Student: How does a nanobody grip a surface where exposed hydrophobic side chains lie among acids, amides and open backbone groups? That is the problem at this site on a Cyanovirin-N domain-containing protein from Rhizoctonia solani.

Target: MRFTTIVTLSFITAAFGAPFAKRQEQLNGNVLFCTERDFAGVCARTPPTDGGCKGLNDIFNRNISSFQIEPEGAFVCVLWSDANCQGSNPGGWIRASIADLSVINFENTASSYQCKSA

Starting nanobody: QLQLVESGGGLVQAGGSMRLSCAASGTTDLVLVGWHRQAPGKQRELVARIVGSSPYYDDSVKGRFTISRDNTKNTVYLQMNSLKVEDTAVYYCAAKDPRDYTDDIDYKYWGQGTQVTVSS

Modelled complex:
């Protein structure tokens, strides 16, 4: 009598989804913001974190007049009048270039901003 | 390279007025400029800063000093009114490199300073 040994191969499937640290991941691309319209004056260019609130330092706090997402459509952002993404906002998510923040009534108004995946 | 030249310092009686100038040599525009002062035996301190046309003042000078920028001359001014003996110091202008897109204040360029002496 031949005994046939059936080898059962059990696959333990490791889920390779890294734990999503939602607020700490950098988005692909940059925000650019400047103290004057048309991206003039003093500027900063930096990749935002996904869902993280970023306060503007005292160069830029209530002193930005233009804001851009690079490249257009890479993510969306909202500007906030107060620190810690509090207070008023212009009523929508920004996805592109705003060369003159006065057109959304937010020139020299933002104290913080927050971005997320589109 | 950006180079900064202060002028306009000197001797003035208390209660008087004086205007300092900070002019850039070269082609780089003055966009972020701070006026600083250092009195004998003290640390250098920020007095006023201008970013574009947006001014900031230390509380010790607010209401007495005015910082302004003349875009046509690439020059920043410090108008000092109601001067006090405590305002006696060497005054320096300093500028951020406009090509530095970090969001830190880093005054890369400094002038040699101009003496302001306020006599009682």
């Amino acid at each position: 009598m031949r005994f046939t040994t059936i080898v059962t191969l059990s696959f333990i499937t490791a889920a390779f989804g890294a734990p999503f640290a939602k607020r700490q991941e950098q988005l692909n691309g940059n925000v650019l913001f400047c103290t004057e319209r048309d991206f003039a004056g003093v500027c900063a260019r930096t990749p935002p974190t996904d869902g993280g609130c970023k306060g503007l330092n005292d160069i830029f706090n209530r002193n930005i007049s233009s804001f851009q997402i690079e490249p257009e459509g890479a993510f969306v952002c909202v500007l906030w009048s107060d620190a810690n993404c509090q207070g008023s906002n212009p009523g929508g998510w920004i996805r592109a270039s705003i060369a003159d923040l006065s057109v959304i009534n937010f020139e020299n108004t933002a104290s913080s901003y927050q971005c997320k995946s589109a | 390279q950006l180079q900064l030249v202060e002028s306009g310092g000197g001797l003035v009686q208390a209660g008087g007025s004086m205007r300092l100038s900070c002019a850039a040599s070269g082609t780089t525009d003055l966009v972020l400029v701070g006026w600083h002062r250092q009195a004998p035996g003290k640390q250098r301190e920020l007095v006023a800063r201008i970013v574009g046309s947006s001014p900031y003042y230390d509380d010790s000078v607010k209401g007495r000093f005015t910082i302004s920028r003349d875009n046509t001359k690439n020059t920043v001014y410090l108008q000092m009114n109601s001067l006090k003996v405590e305002d006696t110091a060497v005054y320096y202008c300093a500028a951020k490199d406009p090509r530095d897109y970090t969001d830190d204040i880093d005054y890369k360029y400094w002038g040699q300073g101009t003496q302001v002496t306020v006599s009682s």

Tutor: It has to cover the greasy parts while replacing the hydrogen bonds that polar groups make with water. Every structure and binding effect here is computed, not measured. Numbering runs sequentially along each chain, without an antibody scheme. Substitutions are always in the binder, and each design is compared with the best so far, the reference.

Student: In CDR3, binder Tyr101 rests against target Leu32, Cys43 and Arg45, and pairs backbones with that arginine. Tell me if tyrosine 101 to glutamine compromises binding.

Tutor: Yes, predicted binding is compromised. No reliable pose emerges, but a flexible amide probably cannot replace the ring's broad packing surface.

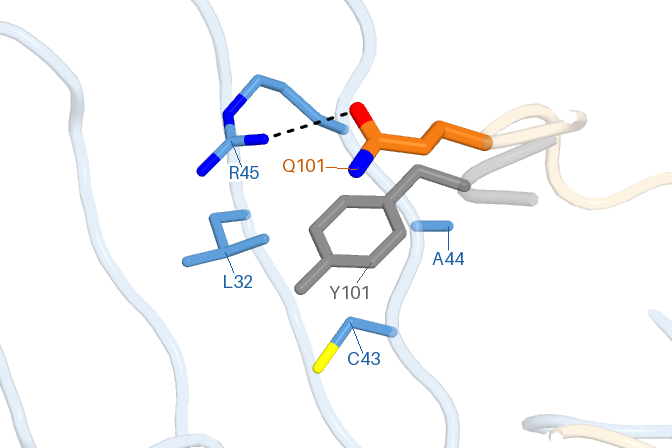
Tyrosine 101 to glutamine, with the old side chain gray, the new one orange, and target Leu32, Cys43, Ala44 and Arg45 blue. Each close-up shows one of several predicted models, with close polar atoms joined by dashes; the text counts only contacts that most of the models share.

Student: Binder Val31, in CDR1, touches target Gly41 and Val42. Assuming the valine 31 to proline design were built, would it beat the reference?

Tutor: Most likely, yes, by prediction, so it becomes the reference. Proline touches the same residues, leaving the gain unexplained by contacts; it may stiffen the loop.

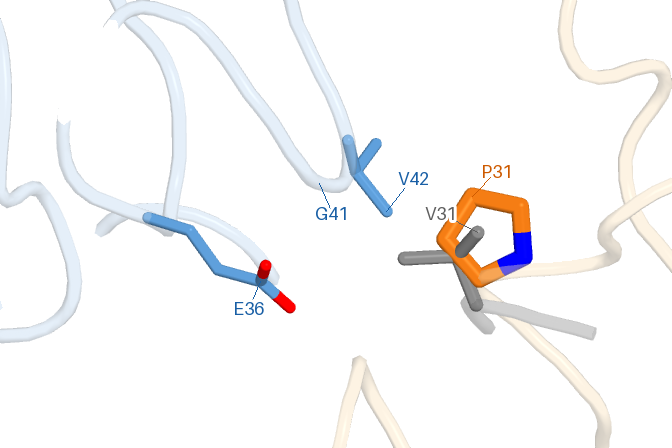
Valine 31 to proline, beside target Glu36, Gly41 and Val42.

Student: Should I prioritize combining leucine 32 to serine, arginine 49 to serine, threonine 102 to alanine and aspartate 104 to glycine? The leucine covers target Val42 and Ile59; the others only graze the target.

Tutor: No, deprioritize it; predicted binding falls sharply, and the pose is uncertain. Losing leucine's hydrophobic cover is a plausible cause, though no substitution is isolated.

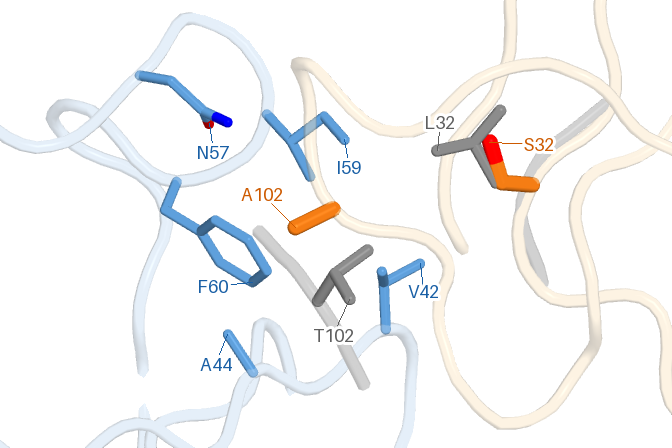
Leucine 32 to serine and threonine 102 to alanine, overlaid on the earlier pose near target Val42, Ala44 and Ile59.

Student: Binder Tyr101 now also reaches target Ala44. What happens if we go with tyrosine 101 to valine?

Tutor: Modelled binding gets much weaker, with no dependable pose. Hydrophobicity alone seems insufficient: short, branched valine probably cannot stretch across this target strand.

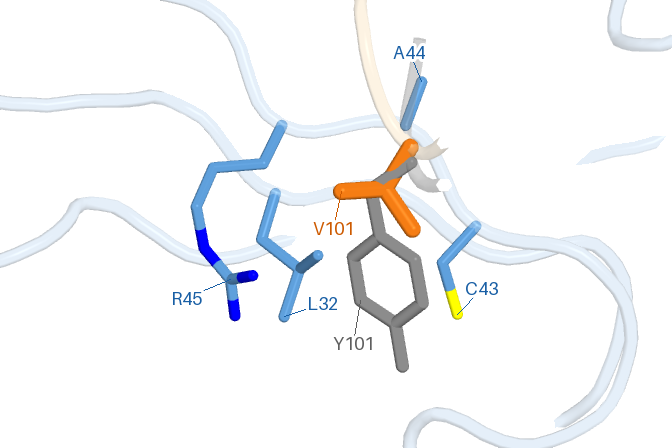
Tyrosine 101 to valine, with target Leu32, Cys43, Ala44 and Arg45.

Student: Take proline 31 to leucine, arginine 49 to tyrosine, valine 51 to isoleucine and serine 54 to arginine. The proline meets target Gly41 and Val42, the valine target Thr35 and Val42, and the others make only glancing contact. Does this help or hurt?

Tutor: It hurts predicted binding badly. The binder cannot be placed reliably, so crowding by the larger side chains is only a guess.

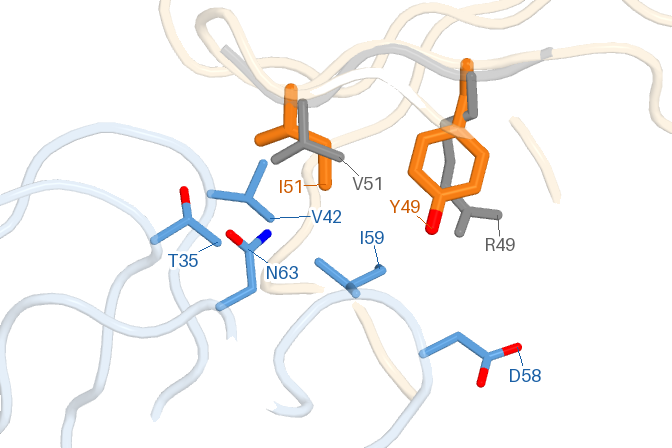
Valine 51 to isoleucine and arginine 49 to tyrosine, overlaid on the earlier pose near target Thr35, Asp58 and Ile59.

Student: Binder Asp29 has no steady partner, Pro31 sits as before, and in CDR2, Gly52 and Ser54 brush target Glu36 and Asn63 respectively. True or false: aspartate 29 to arginine, proline 31 to valine, glycine 52 to lysine and serine 54 to asparagine would together boost affinity.

Tutor: True, computed affinity goes up greatly, making this the reference. Arg29 forms a salt bridge with target Glu36. Lys52 hydrogen-bonds to target Asn63, Ser65, Asn108 and the Thr35 backbone, while Asn54 leans on target Asn63. Binder Val51 shifts onto target Ile59, and binder Leu32 leaves target Val42. The new polar network probably drives the gain, but the credit belongs to the set.

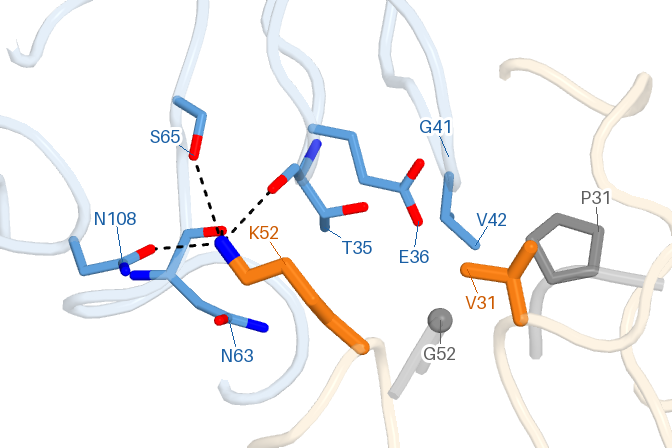
Glycine 52 to lysine and proline 31 to valine, among target Thr35, Val42, Asn63, Ser65 and Asn108.

Student: With binder Val51 against target Ile59, tell me if valine 51 to tyrosine compromises binding.

Tutor: Yes, severely, in the prediction. No trustworthy pose results; the ring is probably too large for this space.

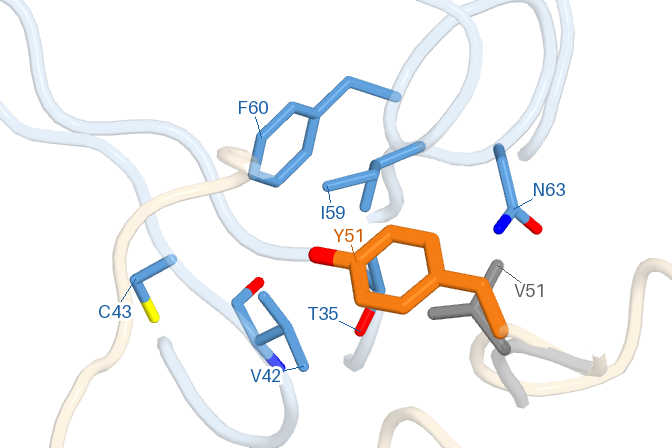
Valine 51 to tyrosine, overlaid on the earlier pose near target Thr35, Val42 and Ile59.

Student: Consider valine 31 to tyrosine, lysine 52 to arginine, asparagine 54 to serine and tyrosine 101 to valine. The old residues' target partners include Val42, Ser65, Asn63 and Arg45 respectively. If built, would this beat the reference?

Tutor: Probably not; it is predicted to fall far short, with its pose unresolved. Valine at 101 is already damaging alone in an earlier design, though the others may contribute.

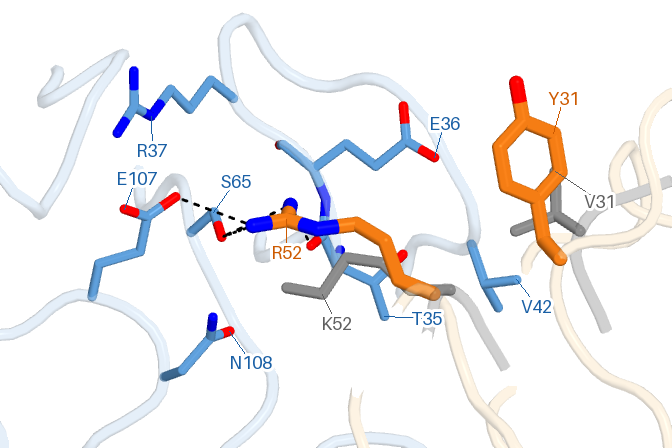
Lysine 52 to arginine and valine 31 to tyrosine, near target Thr35, Glu36, Val42 and Glu107.

Student: Binder Thr28, in CDR1, makes no lasting target contact. Should I prioritize threonine 28 to phenylalanine?

Tutor: No particular reason; expected binding is about unchanged. The ring finds no partner either, and threonine stays.

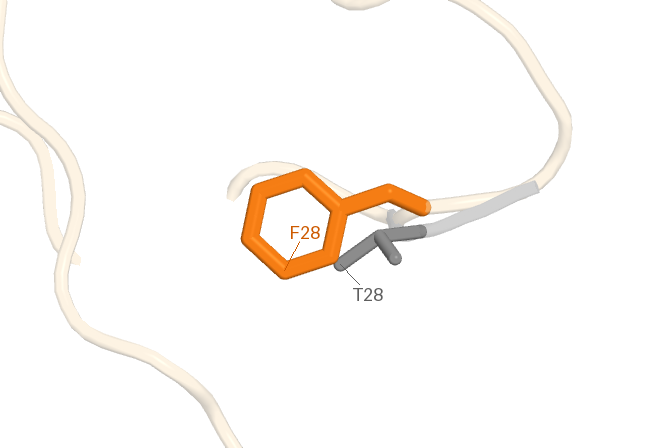
Threonine 28 to phenylalanine, with no target residue close enough to draw.

Student: Binder Pro55, in CDR2, also lacks a steady partner. What happens with proline 55 to isoleucine?

Tutor: Predicted binding improves, and this becomes the reference. Isoleucine makes no steady contact itself, but binder Leu32 and Val51 regain target Val42. The Val51 backbone also gains a hydrogen bond to target Asn63, while binder Lys52 loses one to it. Removing proline's constraint may let the loop settle better.

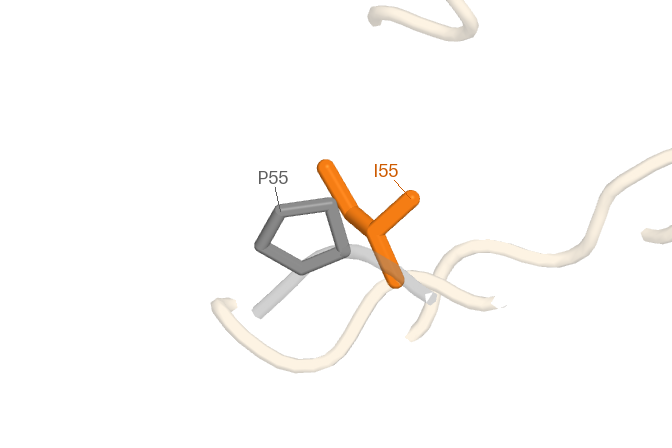
Proline 55 to isoleucine, with no target residue within drawing range.

Student: Try valine 51 to alanine, lysine 52 to arginine, asparagine 54 to serine and aspartate 103 to glycine. The valine and lysine sit as described, the asparagine bonds to the backbone of target Asp58 and Asn61, and the aspartate's backbone to target Asn57. Help or hurt?

Tutor: Hurts, by prediction. Ala51 keeps target Ile59 but loses Val42. Arg52 gains a salt bridge to target Glu107 but gives up Asn63, Ser54 loses target Asn61 and Asn63, and Gly103 keeps the backbone bond. The new charge pairing apparently cannot offset the losses.

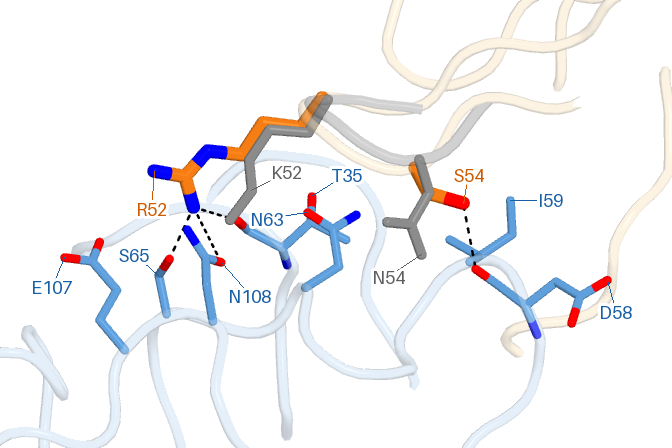
Lysine 52 to arginine and asparagine 54 to serine, among target Asp58, Asn63, Ser65 and Glu107.

Student: True or false: valine 51 to serine alone, where valine touches target Val42 and Ile59, would boost affinity.

Tutor: False; computed affinity drops steeply. The backbone bond to target Asn63 survives, but the packing disappears. Taken with the tyrosine result, this suggests a need for something compact and nonpolar.

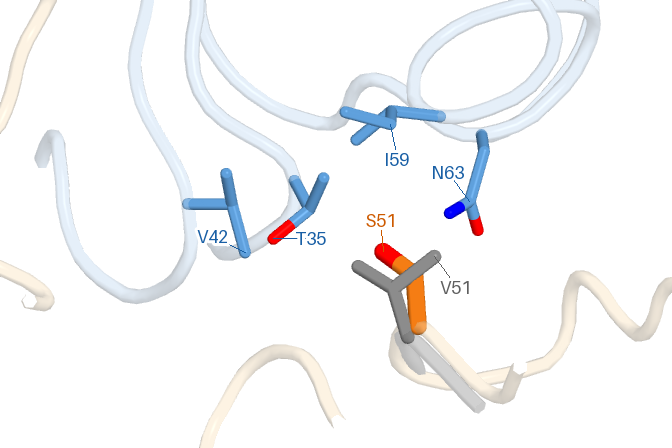
Valine 51 to serine, with target Thr35, Val42, Ile59 and Asn63.

Student: Binder Thr28 still has no steady partner. Tell me if threonine 28 to phenylalanine compromises binding in the current reference.

Tutor: No, predicted binding is intact, though no better. Contacts shift a little elsewhere, but the ring again goes unused and is not kept.

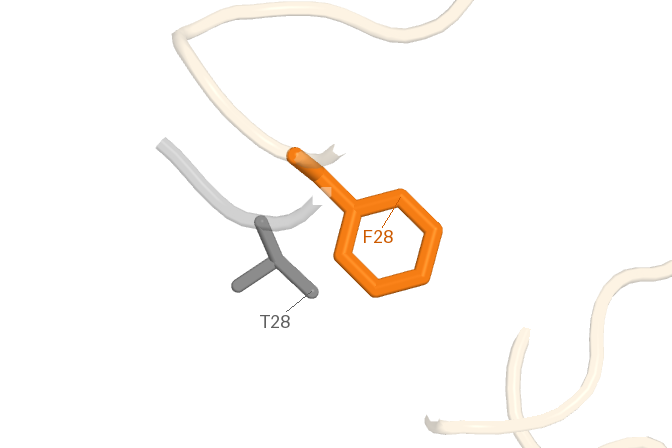
Threonine 28 to phenylalanine, with no target residue near enough to show.

Student: Binder Tyr101 spans target Leu32, Cys43, Ala44 and Arg45. Would a tyrosine 101 to arginine design beat the reference?

Tutor: Probably not; it is expected to fall short. The backbone pairing remains, but arginine packs only against target Cys43. Length seems a poor substitute for an aromatic face.

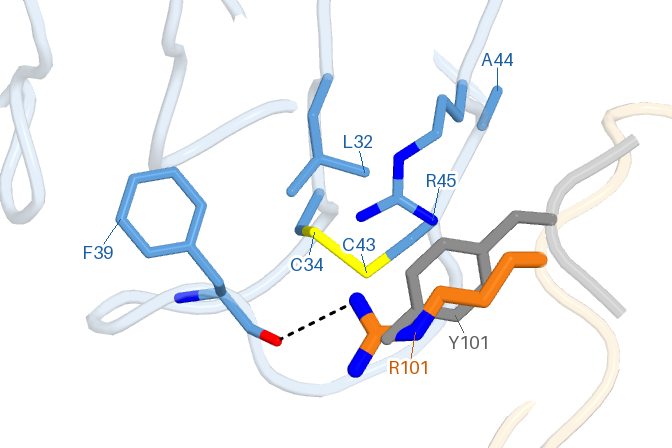
Tyrosine 101 to arginine, near target Leu32, Cys43, Ala44 and Arg45.

Student: Binder Asp103 holds target Asn57 through its own backbone. Should I prioritize aspartate 103 to phenylalanine?

Tutor: No particular reason; modelled binding stays about level, so aspartate remains. Phenylalanine keeps that bond and nestles against target Phe33, Ala44, Lys54, Leu56, Asn57 and Phe60. The contacts don't explain why this brings no gain.

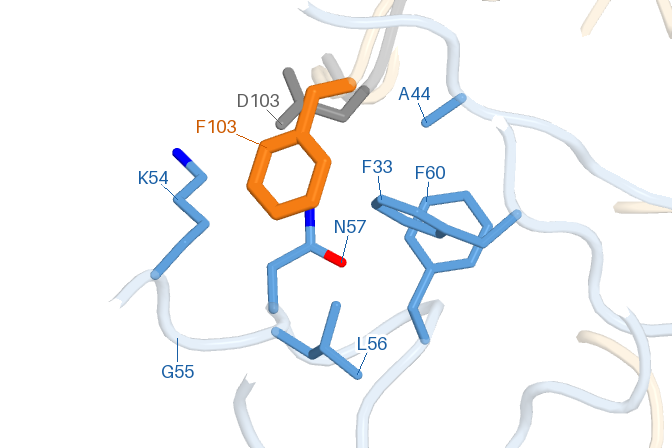
Aspartate 103 to phenylalanine, among target Phe33, Leu56, Asn57 and Phe60.

Student: Binder Ser53, in CDR2, hydrogen-bonds to target Asn63. What happens with serine 53 to threonine?

Tutor: Nothing really; predicted binding is roughly unchanged, and the reference stands. Threonine preserves the bond and adds one through its backbone, while some contacts elsewhere lapse. Either hydroxyl seems adequate.

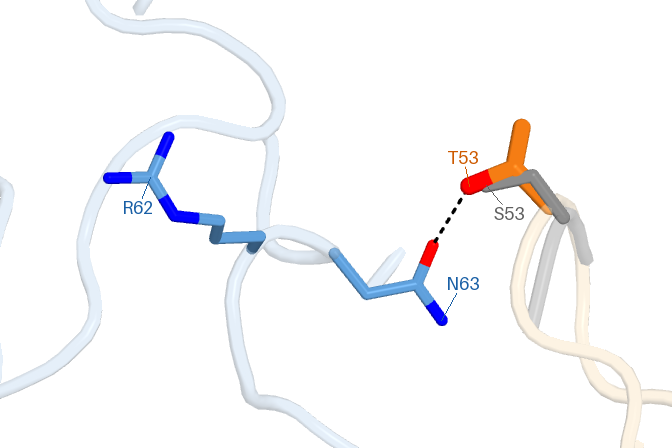
Serine 53 to threonine, beside target Arg62 and Asn63.

Student: Take valine 31 to tyrosine, arginine 49 to asparagine, lysine 52 to serine and asparagine 54 to leucine. The valine covers target Gly41 and Val42, the arginine skims target Asp58, and the other two bond around target Asn63. Does it help or hurt?

Tutor: It hurts predicted binding greatly, and the pose moves. Tyr31 trades target Val42 for Glu36. Ser52 bonds to target Thr35 and Glu36 but misses Ser65 and Asn108, and Leu54 loses asparagine's hydrogen bonds. Binder Arg29 and framework Arg69 both lose salt bridges to target Glu36. Unravelling this polar network is the likely cost.

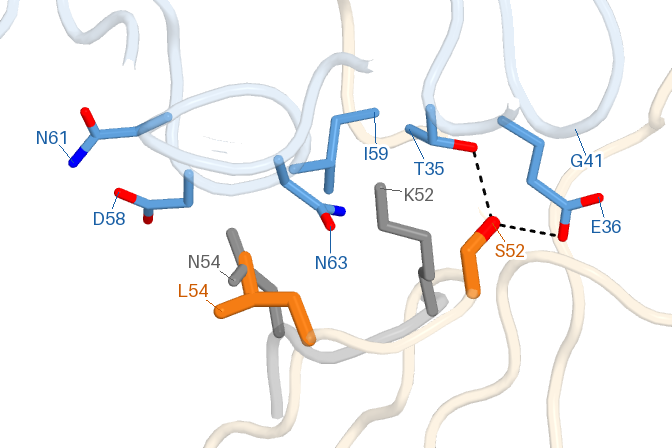
Lysine 52 to serine and asparagine 54 to leucine, near target Thr35, Glu36, Asn61 and Asn63.

Student: Binder Arg29 pairs with target Glu36, Pro98 grazes target Gly41, Tyr101 lies along its usual strand, and Ile105 touches target Ile59. True or false: arginine 29 to serine, proline 98 to glycine, tyrosine 101 to phenylalanine and isoleucine 105 to phenylalanine would boost affinity.

Tutor: False; computed affinity goes far down. Ser29 loses the salt bridge, Phe101 keeps most of tyrosine's contacts, and Phe105 meets target Asp58 and Ile59. Binder Leu32 and Lys96 release target Val42. Lost charge pairing and a CDR3 loosened by glycine could both matter, but they cannot be separated.

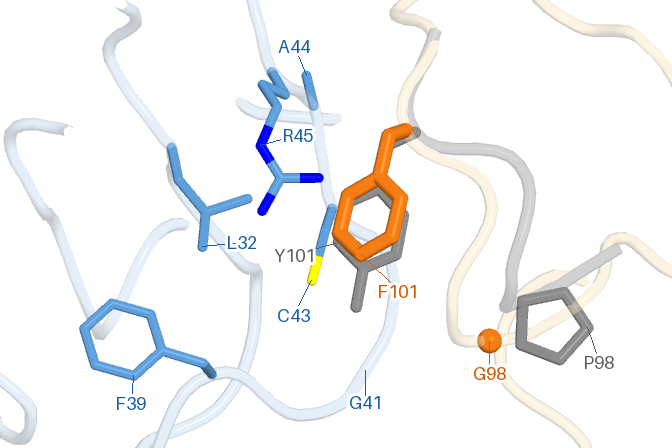
Tyrosine 101 to phenylalanine and proline 98 to glycine, near target Leu32, Gly41, Cys43 and Arg45.

Student: Which design comes out best overall?

Tutor: The one carrying aspartate 29 to arginine, glycine 52 to lysine, serine 54 to asparagine and proline 55 to isoleucine, with position 31 back at valine. It is predicted to bind far better than the start, with a confidently modelled interface.

Its sequence: QLQLVESGGGLVQAGGSMRLSCAASGTTRLVLVGWHRQAPGKQRELVARIVKSNIYYDDSVKGRFTISRDNTKNTVYLQMNSLKVEDTAVYYCAAKDPRDYTDDIDYKYWGQGTQVTVSS

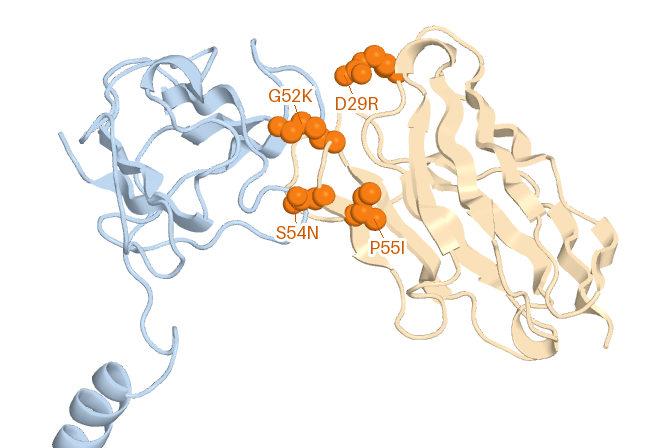
The whole final complex, with the target pale blue, the binder pale orange and side chains differing from the start as orange spheres.

Student: So what does this target want from a binder?

Tutor: The predictions favor tyrosine at binder position 101, lying across the target strand, and compact, nonpolar valine at 51. Binder Val31, Leu32 and Ile105 add cover over target Val42 and Ile59. Around that patch, they favor Arg29, Lys52 and Asn54 as a group, offering positive charge to target Glu36 and hydrogen bonds around target Asn63, with isoleucine over proline at 55. They give no reward for phenylalanine at 28 or 103, and they argue against removing the ring at 101, putting a bulky or polar residue at 51, or stripping out the polar network.